# Fitting an antibody to an Enterococcus N-acetyltransferase domain

A glutamate sits in the middle of this site, a negative charge on a strand among leucine, histidine and aromatic side chains. It belongs to the target, an N-acetyltransferase domain-containing protein from Enterococcus. The binder is an antibody Fv. Every structure and binding effect here is predicted by computer, not measured.

Target sequence: MKEHLMEVQVICYQKQVIGIVEAHEINYSLRSAYLSYWLDRNFQQKGIMSKAISDFLTYLYSSRSLKHFFLVINCQNTRSIRLAQKLGFHLEGYASEFQFEAQFLPDCYFFHLNYQP

Starting design: VH: EVQLQESGPSLVKPSQTLSLTCSVTGDSIDLGFSSWIRKFPGNKLEYMGYISGSGRTKYHPSLKSRISITRDTSKNQYYLQLNSVTTEDTATYYCARSGLEYWGQGTSVTVSS VL: DIVLTQSPATLSVTPGDSVSLSCRASQSVINLLHWYQQKSHESPRLLIKYASELESGIPSRFSGSGSGTDFTLSINSVETEDFGMYFCQQQSSYPKTFGGGTKLEIK

Structure prediction before any mutation:
Amino acid sequence: MKEHLMEVQVICYQKQVIGIVEAHEINYSLRSAYLSYWLDRNFQQKGIMSKAISDFLTYLYSSRSLKHFFLVINCQNTRSIRLAQKLGFHLEGYASEFQFEAQFLPDCYFFHLNYQP
Amino acid sequence: EVQLQESGPSLVKPSQTLSLTCSVTGDSIDLGFSSWIRKFPGNKLEYMGYISGSGRTKYHPSLKSRISITRDTSKNQYYLQLNSVTTEDTATYYCARSGLEYWGQGTSVTVSS
Amino acid sequence: DIVLTQSPATLSVTPGDSVSLSCRASQSVINLLHWYQQKSHESPRLLIKYASELESGIPSRFSGSGSGTDFTLSINSVETEDFGMYFCQQQSSYPKTFGGGTKLEIK
Repeated sequence: MKEHLMEVQVICYQKQVIGIVEAHEINYSLRSAYLSYWLDRNFQQKGIMSKAISDFLTYLYSSRSLKHFFLVINCQNTRSIRLAQKLGFHLEGYASEFQFEAQFLPDCYFFHLNYQP
Repeated sequence: EVQLQESGPSLVKPSQTLSLTCSVTGDSIDLGFSSWIRKFPGNKLEYMGYISGSGRTKYHPSLKSRISITRDTSKNQYYLQLNSVTTEDTATYYCARSGLEYWGQGTSVTVSS
Repeated sequence: DIVLTQSPATLSVTPGDSVSLSCRASQSVINLLHWYQQKSHESPRLLIKYASELESGIPSRFSGSGSGTDFTLSINSVETEDFGMYFCQQQSSYPKTFGGGTKLEIK
């Protein structure tokens, strides 16, 4: 049986949706998931995404028993690279090809977090 | 708690294939990248390549015609094969994981006739 | 390939001295530059990640600084256990590359 779930949470500020965090390609046997996120450009540089991802990780660990999290970040996306570092992700290296597409994507960094609550 | 251990021959003749094993405990090779690195006499380090948790590989361009990195997830082991070795392949070989945070103890390999 | 040039090649010091080791990259590596220590007959040990973040379990006398192309590893008050080889390593571009190393030795 193919067991993958998508978990999505919205980020709200003063009752307005300003972004999302999502977990996908969930593997319950390995306790792992890939993360994706988006934040409205008007709300960047305020620590909002860092807090939102931290809360999401706590939820995924506590409620879904997930422990290993991955981020695949375009090598030119300096803001997301710094965010991954701030959140404690270690850089594994370049990702070869992505699991979602048969086509090649731009060069990406592969980040891994072994979550420690 | 994560431990890596290299194993394989310490002496290989020129033109033969060097085959090494990395045994991993405390971590799953189905996750992240599993790398091989070597240190030449004179302390020069070379990143040789990796195999990912999904089984994809990427190799140093200078080695791509001779190198193969494979894995056996049921044994939690991954492997290095280096074909057509010469004396210039004499080095200490390391396996490493988690963004090169965890390293094996290294295995010294001499290529000589 | 990104070339990492470490200087000096050898640094002879007395325990208690403070030292700085240099690593220069042939092109920007942002802050994706890490520092390793390797003592005789041991494997490399991660000291500093992302140019300046001290790895867990590493003494606070170690510190790192720099970004882009110029990086420094500093050891405040060298202890006898610190003697050995020091390598920088970049993850900004494929393939990953290491510097040639700096040997820290007792005077």

H: and L: mark the antibody's heavy and light chains, and residues without a prefix are the target's. Numbering runs sequentially along each chain, not by an antibody scheme.

## Mutant 1

H:Gly32 grazes Phe70, Glu92 and Phe110, while H:Arg56 rests against Glu97. In what direction, if any, would H:glycine 32 to leucine with H:arginine 56 to histidine move predicted binding?

Result: Sharply downward. No reliable pose emerges. Leucine may not fit the glycine's space, or Glu97 may favor a positive neighbor.

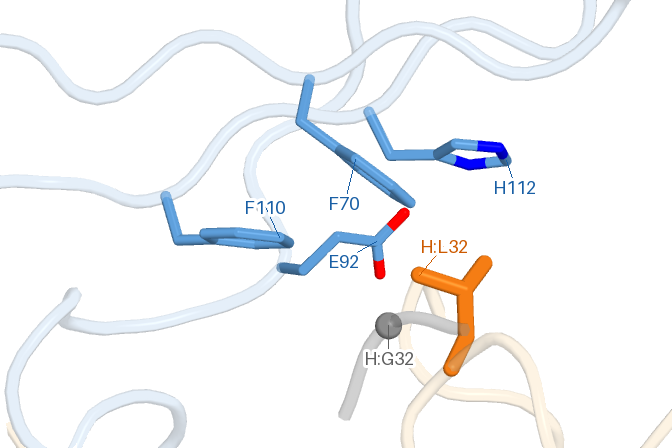
H:glycine 32 to leucine, with the old residue gray, the new one orange, and target Phe70, Glu92, Phe110 and His112 blue. The close-ups each come from a single predicted structure, whose polar contacts are dashed; the description keeps to bonds found in a majority of the models.

## Mutant 2

L:Asn31 touches Arg82 and hydrogen-bonds to Gln85, L:Leu32 meets Leu91 and Tyr109, and the L:Ser92 backbone bonds to Tyr94 and Tyr109. Do L:asparagine 31 to serine, L:leucine 32 to methionine and L:serine 92 to phenylalanine cost us anything?

Result: Yes, much predicted binding is lost. The antibody's placement becomes uncertain, and no single mutation can be blamed.

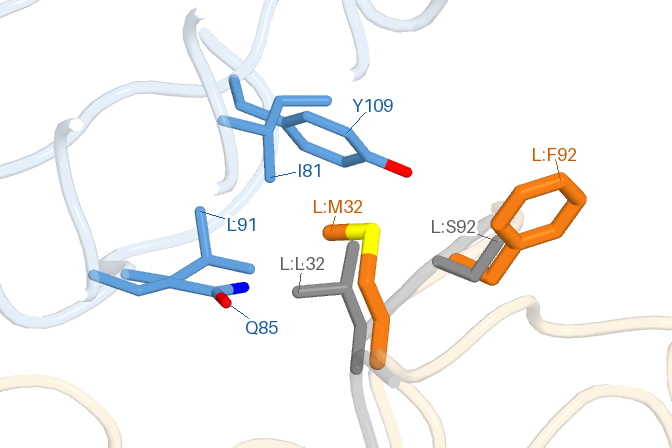
L:leucine 32 to methionine and L:serine 92 to phenylalanine, overlaid on the earlier pose near Leu91 and Tyr109.

## Mutant 3

H:Ser98, in CDR-H3, lies against His90. Relative to the running best, would H:serine 98 to glycine be expected to raise or lower binding?

Result: Raise it, most likely, and this becomes the running best. Glycine only brushes Glu92, while H:Glu101 now reaches His90 despite nearing the like-charged Glu92. Removing the side chain may let the loop settle differently.

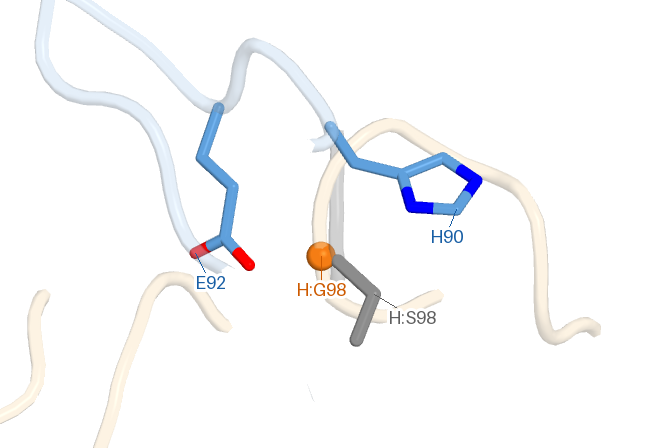
H:serine 98 to glycine beside His90 and Glu92.

## Mutant 4

H:Gly98 lightly touches Glu92. Which way, if any, would H:glycine 98 to glutamine move predicted binding?

Result: Steeply downward. Glutamine merely skims His90, Glu92 and Asn114, and H:Glu101 leaves the vicinity of Glu92. A longer side chain probably disturbs the loop without adding a firm contact.

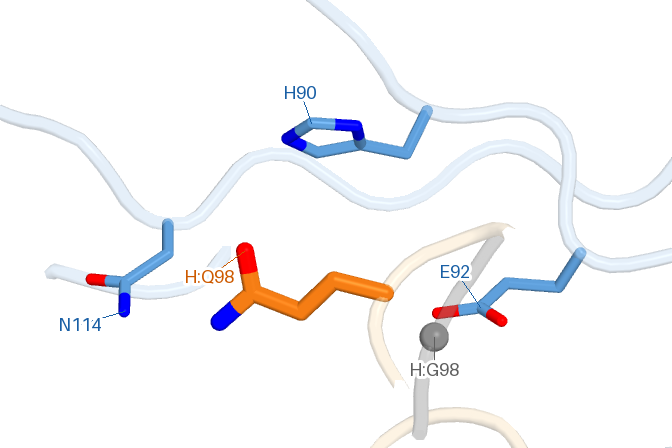
H:glycine 98 to glutamine with His90, Glu92 and Asn114.

## Mutant 5

H:Gly98 brushes Glu92, and L:Tyr94 grazes the target's Tyr94. Does H:glycine 98 to glutamate with L:tyrosine 94 to phenylalanine cost any binding?

Result: Yes, the predicted loss is large. L:Phe94 packs against Tyr94, but H:Glu98 takes over from H:Glu101 as the acid beside Glu92. Bulk, as suspected with glutamine, and charge repulsion are plausible causes.

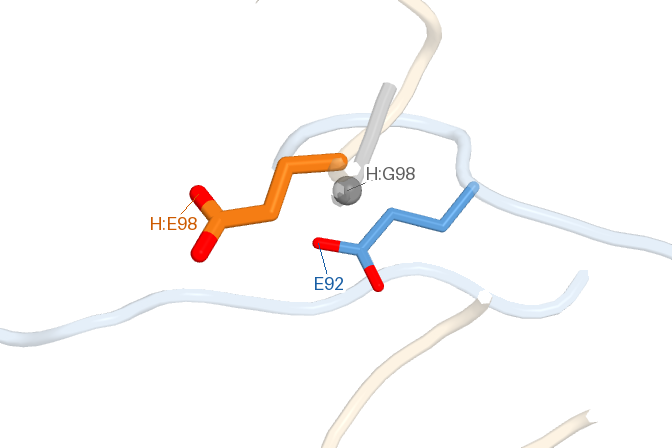
H:glycine 98 to glutamate next to Glu92.

## Mutant 6

H:Leu31 nestles among Leu30, His68 and Phe70, H:Ser52 meets Phe98, and L:Tyr94 grazes Tyr94. Would H:leucine 31 to methionine, H:serine 52 to asparagine and L:tyrosine 94 to leucine be expected to raise or lower binding?

Result: Lower it greatly, most likely. There is no dependable pose to inspect. That largely nonpolar patch may prefer branched leucine at H:31, but any of the mutations could contribute.

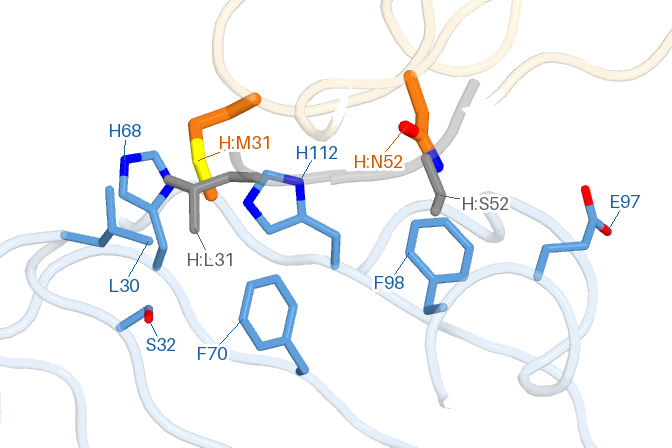
H:leucine 31 to methionine and H:serine 52 to asparagine, with Leu30, His68, Phe70 and Phe98.

## Mutant 7

H:Phe33 covers Glu92, Gly93, Phe98 and Phe110, its backbone bonding to Glu92. L:Leu32 meets Leu91 and Tyr109, while L:Tyr50 touches Gln85 and bonds to the Phe89 and Leu91 backbones. Where would H:phenylalanine 33 to tyrosine, L:leucine 32 to histidine and L:tyrosine 50 to phenylalanine move predicted binding?

Result: Far downward. The pose is unresolved. Possible causes include removing the backbone-binding hydroxyl of L:Tyr50 and putting polar histidine against Leu91.

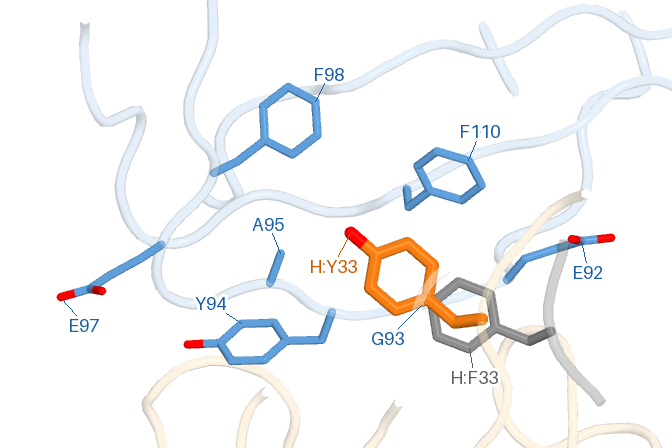
H:phenylalanine 33 to tyrosine near Glu92, Gly93, Phe98 and Phe110.

## Mutant 8

H:Glu101 leans on His90 near Glu92, and L:Glu55 just reaches His90. Does H:glutamate 101 to histidine with L:glutamate 55 to asparagine cost us anything?

Result: Yes, predicted binding is lost. H:His101 hydrogen-bonds to His90 and H:Ser54 to the Phe98 backbone, but L:Asn55 has no lasting contact and H:Phe33 leaves Gly93. The region around His90 may prefer acidic partners.

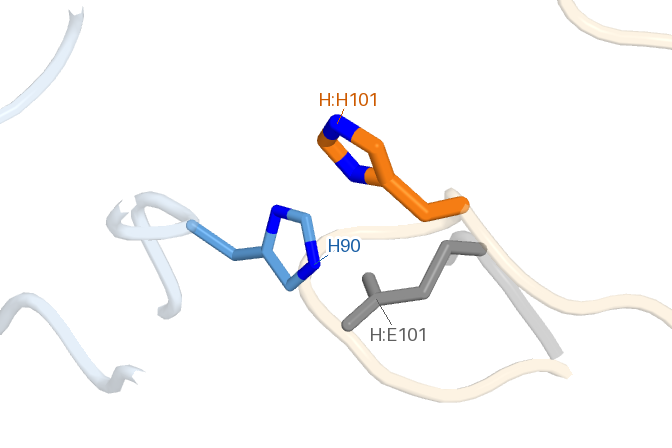
H:glutamate 101 to histidine beside His90.

## Mutant 9

H:Tyr50 touches Glu97 and hydrogen-bonds to it. Relative to the running best, would H:tyrosine 50 to tryptophan be expected to raise or lower binding?

Result: Lower it, most likely. Tryptophan lies against Glu97 and Phe98 without the hydrogen bond. Its broader ring apparently does not make up for the missing hydroxyl.

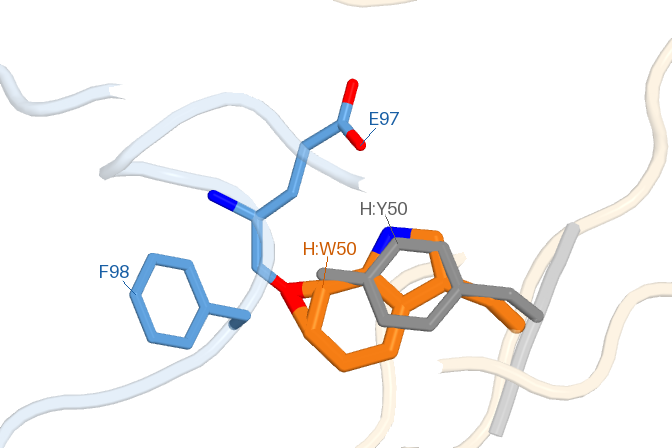
H:tyrosine 50 to tryptophan with Glu97 and Phe98.

## Mutant 10

H:Asp30 contacts Leu30, H:Ser52 contacts Phe98, and H:Glu101 contacts His90. In what direction would H:aspartate 30 to asparagine, H:serine 52 to threonine and H:glutamate 101 to lysine move predicted binding?

Result: Downward. The first two keep their partners, but H:Lys101 finds none, even though its charge complements Glu92. H:Phe33 loses Phe110 and L:Lys96 loses its bond to the Glu92 backbone, suggesting a wider disturbance.

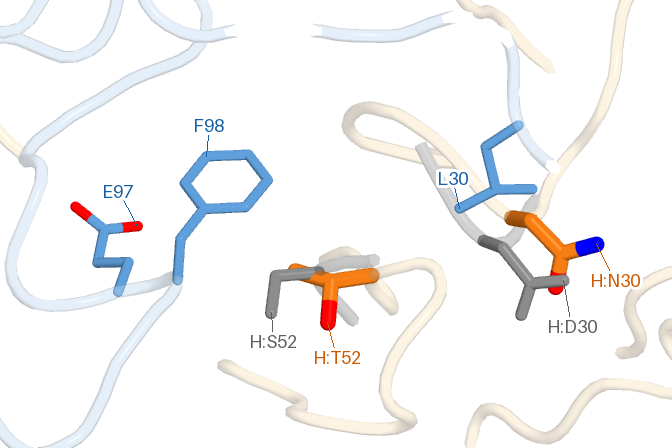
H:serine 52 to threonine and H:aspartate 30 to asparagine, with Leu30, Glu97 and Phe98.

## Mutant 11

H:Leu31 sits against Leu30, His68 and Phe70, and L:Asn31 bonds to Gln85. Does H:leucine 31 to asparagine with L:asparagine 31 to tyrosine carry a cost?

Result: Yes, predicted binding falls heavily. No convincing complex forms. Asparagine probably suits the nonpolar patch poorly, and tyrosine may be too large to preserve the Gln85 bond.

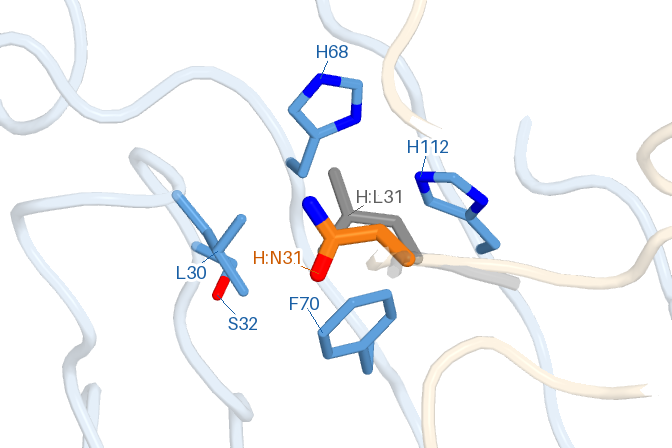
H:leucine 31 to asparagine, overlaid on the earlier pose near Leu30, His68 and Phe70.

## Mutant 12

H:Ser54 rests on Phe98, and L:Glu55 grazes His90. Would H:serine 54 to aspartate with L:glutamate 55 to leucine be expected to raise or lower binding?

Result: Lower it, most likely. H:Asp54 only skims Phe98 and Gln99, and L:Leu55 has no stable partner. H:Phe33 also loses Phe110, and H:Glu101 loses His90. Aspartate may be unwelcome near the target's acids, though its effect is not isolated.

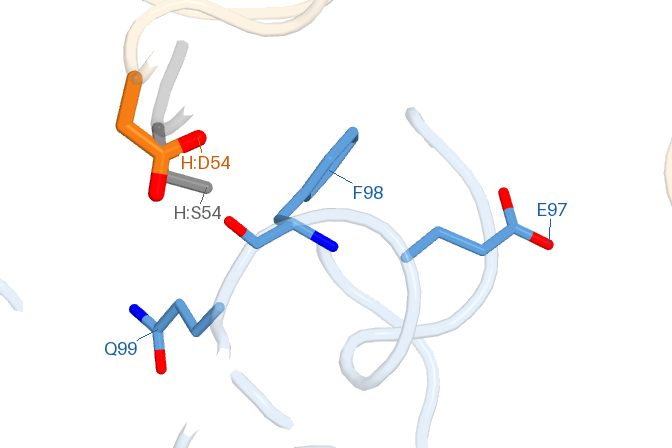
H:serine 54 to aspartate with Glu97, Phe98 and Gln99.

## Mutant 13

H:Gly98 and H:Gly99 both brush Glu92, and the latter also brushes Leu91. Which way would H:glycine 98 to asparagine with H:glycine 99 to proline move predicted binding?

Result: Sharply downward. No trustworthy pose remains. Added bulk and proline's rigid backbone may prevent a loop shape that glycines allow.

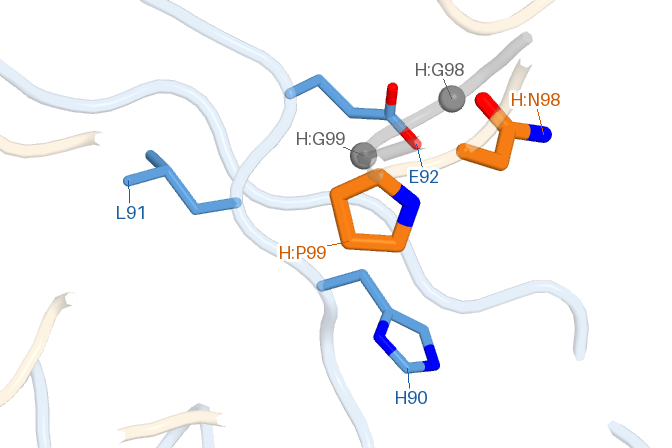
H:glycine 99 to proline and H:glycine 98 to asparagine, beside His90, Leu91 and Glu92.

## Mutant 14

H:Ser28 grazes Leu30, H:Phe33 covers Glu92, Gly93, Phe98 and Phe110, and L:Tyr94 grazes Tyr94. Do H:serine 28 to asparagine, H:phenylalanine 33 to tyrosine and L:tyrosine 94 to phenylalanine cost us anything?

Result: No, predicted binding improves, and all three join the running best. H:Asn28 still only grazes Leu30. H:Tyr33 keeps the old contacts except Phe98, and H:Leu31 loses Phe70. However, L:Phe94 and H:Tyr50 now press against Tyr94, and the L:Gln91 backbone bonds to it.

Enclosing Tyr94 may explain the gain. The two aromatic swaps also appear in mutants 5 and 7, suggesting that their companion mutations drive those losses.

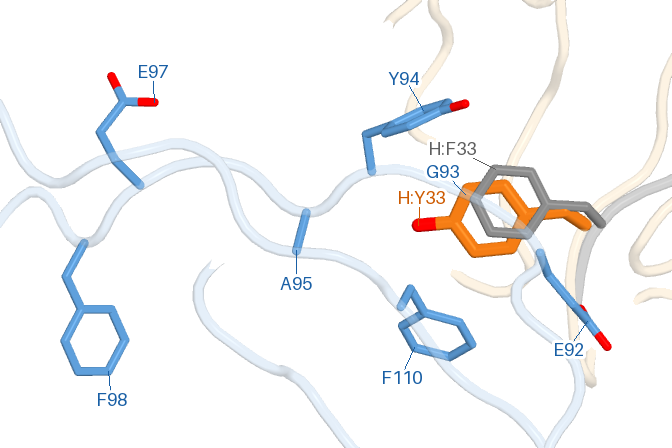
H:phenylalanine 33 to tyrosine near Glu92, Gly93, Tyr94 and Phe110.

## Mutant 15

L:Ile30 makes glancing contact with Arg82. Relative to the running best, would L:isoleucine 30 to glutamine be expected to raise or lower binding?

Result: Neither; binding would likely stay about the same, so isoleucine remains. Glutamine skims Cys75, Thr78, Ile81 and Tyr109, probably too lightly to matter.

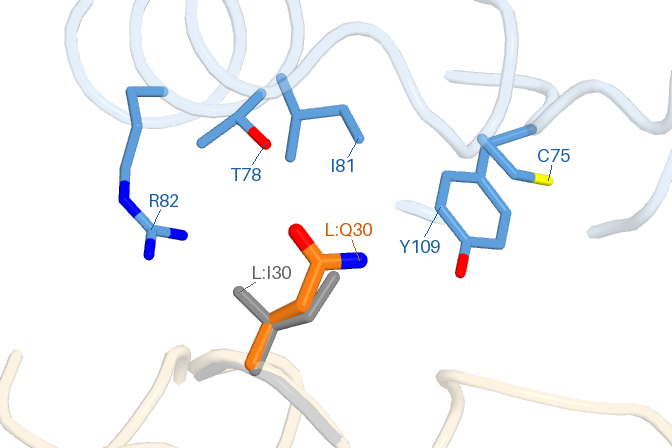
L:isoleucine 30 to glutamine with Cys75, Thr78, Ile81, Arg82 and Tyr109.

## Mutant 16

In the running best, neither H:Gly53 nor H:Ser54 consistently touches the target. In what direction, if any, would H:glycine 53 to asparagine with H:serine 54 to arginine move predicted binding?

Result: Upward, and both are kept. Each hydrogen-bonds to Tyr34. H:Asn53 also meets Phe110, while H:Arg54 lies against Tyr34 and forms a salt bridge with Glu25. New bonds join the H:Leu31 backbone to His112 and H:Tyr33 to the Tyr34-independent backbone site at Tyr94, although H:Glu101 stops packing against His90. The longer polar side chains probably help by reaching previously unused partners.

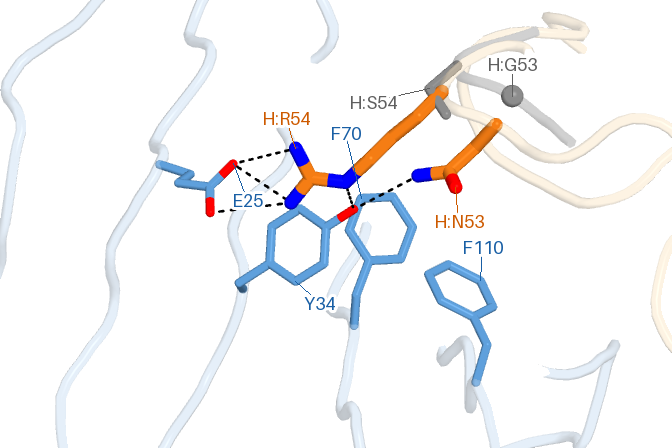
H:glycine 53 to asparagine and H:serine 54 to arginine, with Glu25, Tyr34, Phe70 and Phe110.

## What this target wants

Mutant 16, which carries forward mutants 3 and 14, is the overall best. It is predicted to bind far better than the start, with a confidently modelled interface.

Final design: VH: EVQLQESGPSLVKPSQTLSLTCSVTGDNIDLGYSSWIRKFPGNKLEYMGYISNRGRTKYHPSLKSRISITRDTSKNQYYLQLNSVTTEDTATYYCARGGLEYWGQGTSVTVSS VL: DIVLTQSPATLSVTPGDSVSLSCRASQSVINLLHWYQQKSHESPRLLIKYASELESGIPSRFSGSGSGTDFTLSINSVETEDFGMYFCQQQSSFPKTFGGGTKLEIK

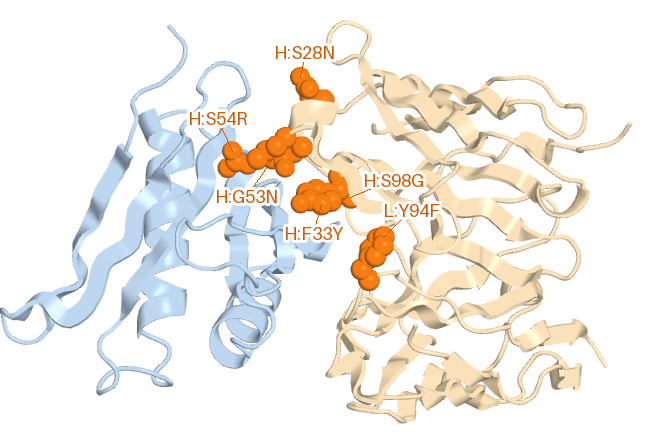
The final complex, with the target pale blue, the binder pale orange and side chains that differ from the start as orange spheres.

The predictions favor hydrogen bonds to the target backbone from Phe89 to Tyr94, supplied by tyrosines at H:33, H:50 and L:50, along with L:Gln91 and L:Lys96. Nonpolar packing surrounds them: H:Leu31 against Leu30 and His68, L:Leu32 against Leu91 and Tyr109, and L:Phe94 against Tyr94.

They also favor glycine at H:98, glutamate at H:101 beside His90, and the H:Asn53 and H:Arg54 pair reaching Tyr34 and Glu25. L:30 tolerates either isoleucine or glutamine.

The clearest things to avoid are a long side chain at H:98 and tryptophan at H:50. Replacing either interface leucine, filling in H:Gly32 or H:Gly99, and removing the acids near His90 are also disfavored, but that evidence comes only from combined mutations.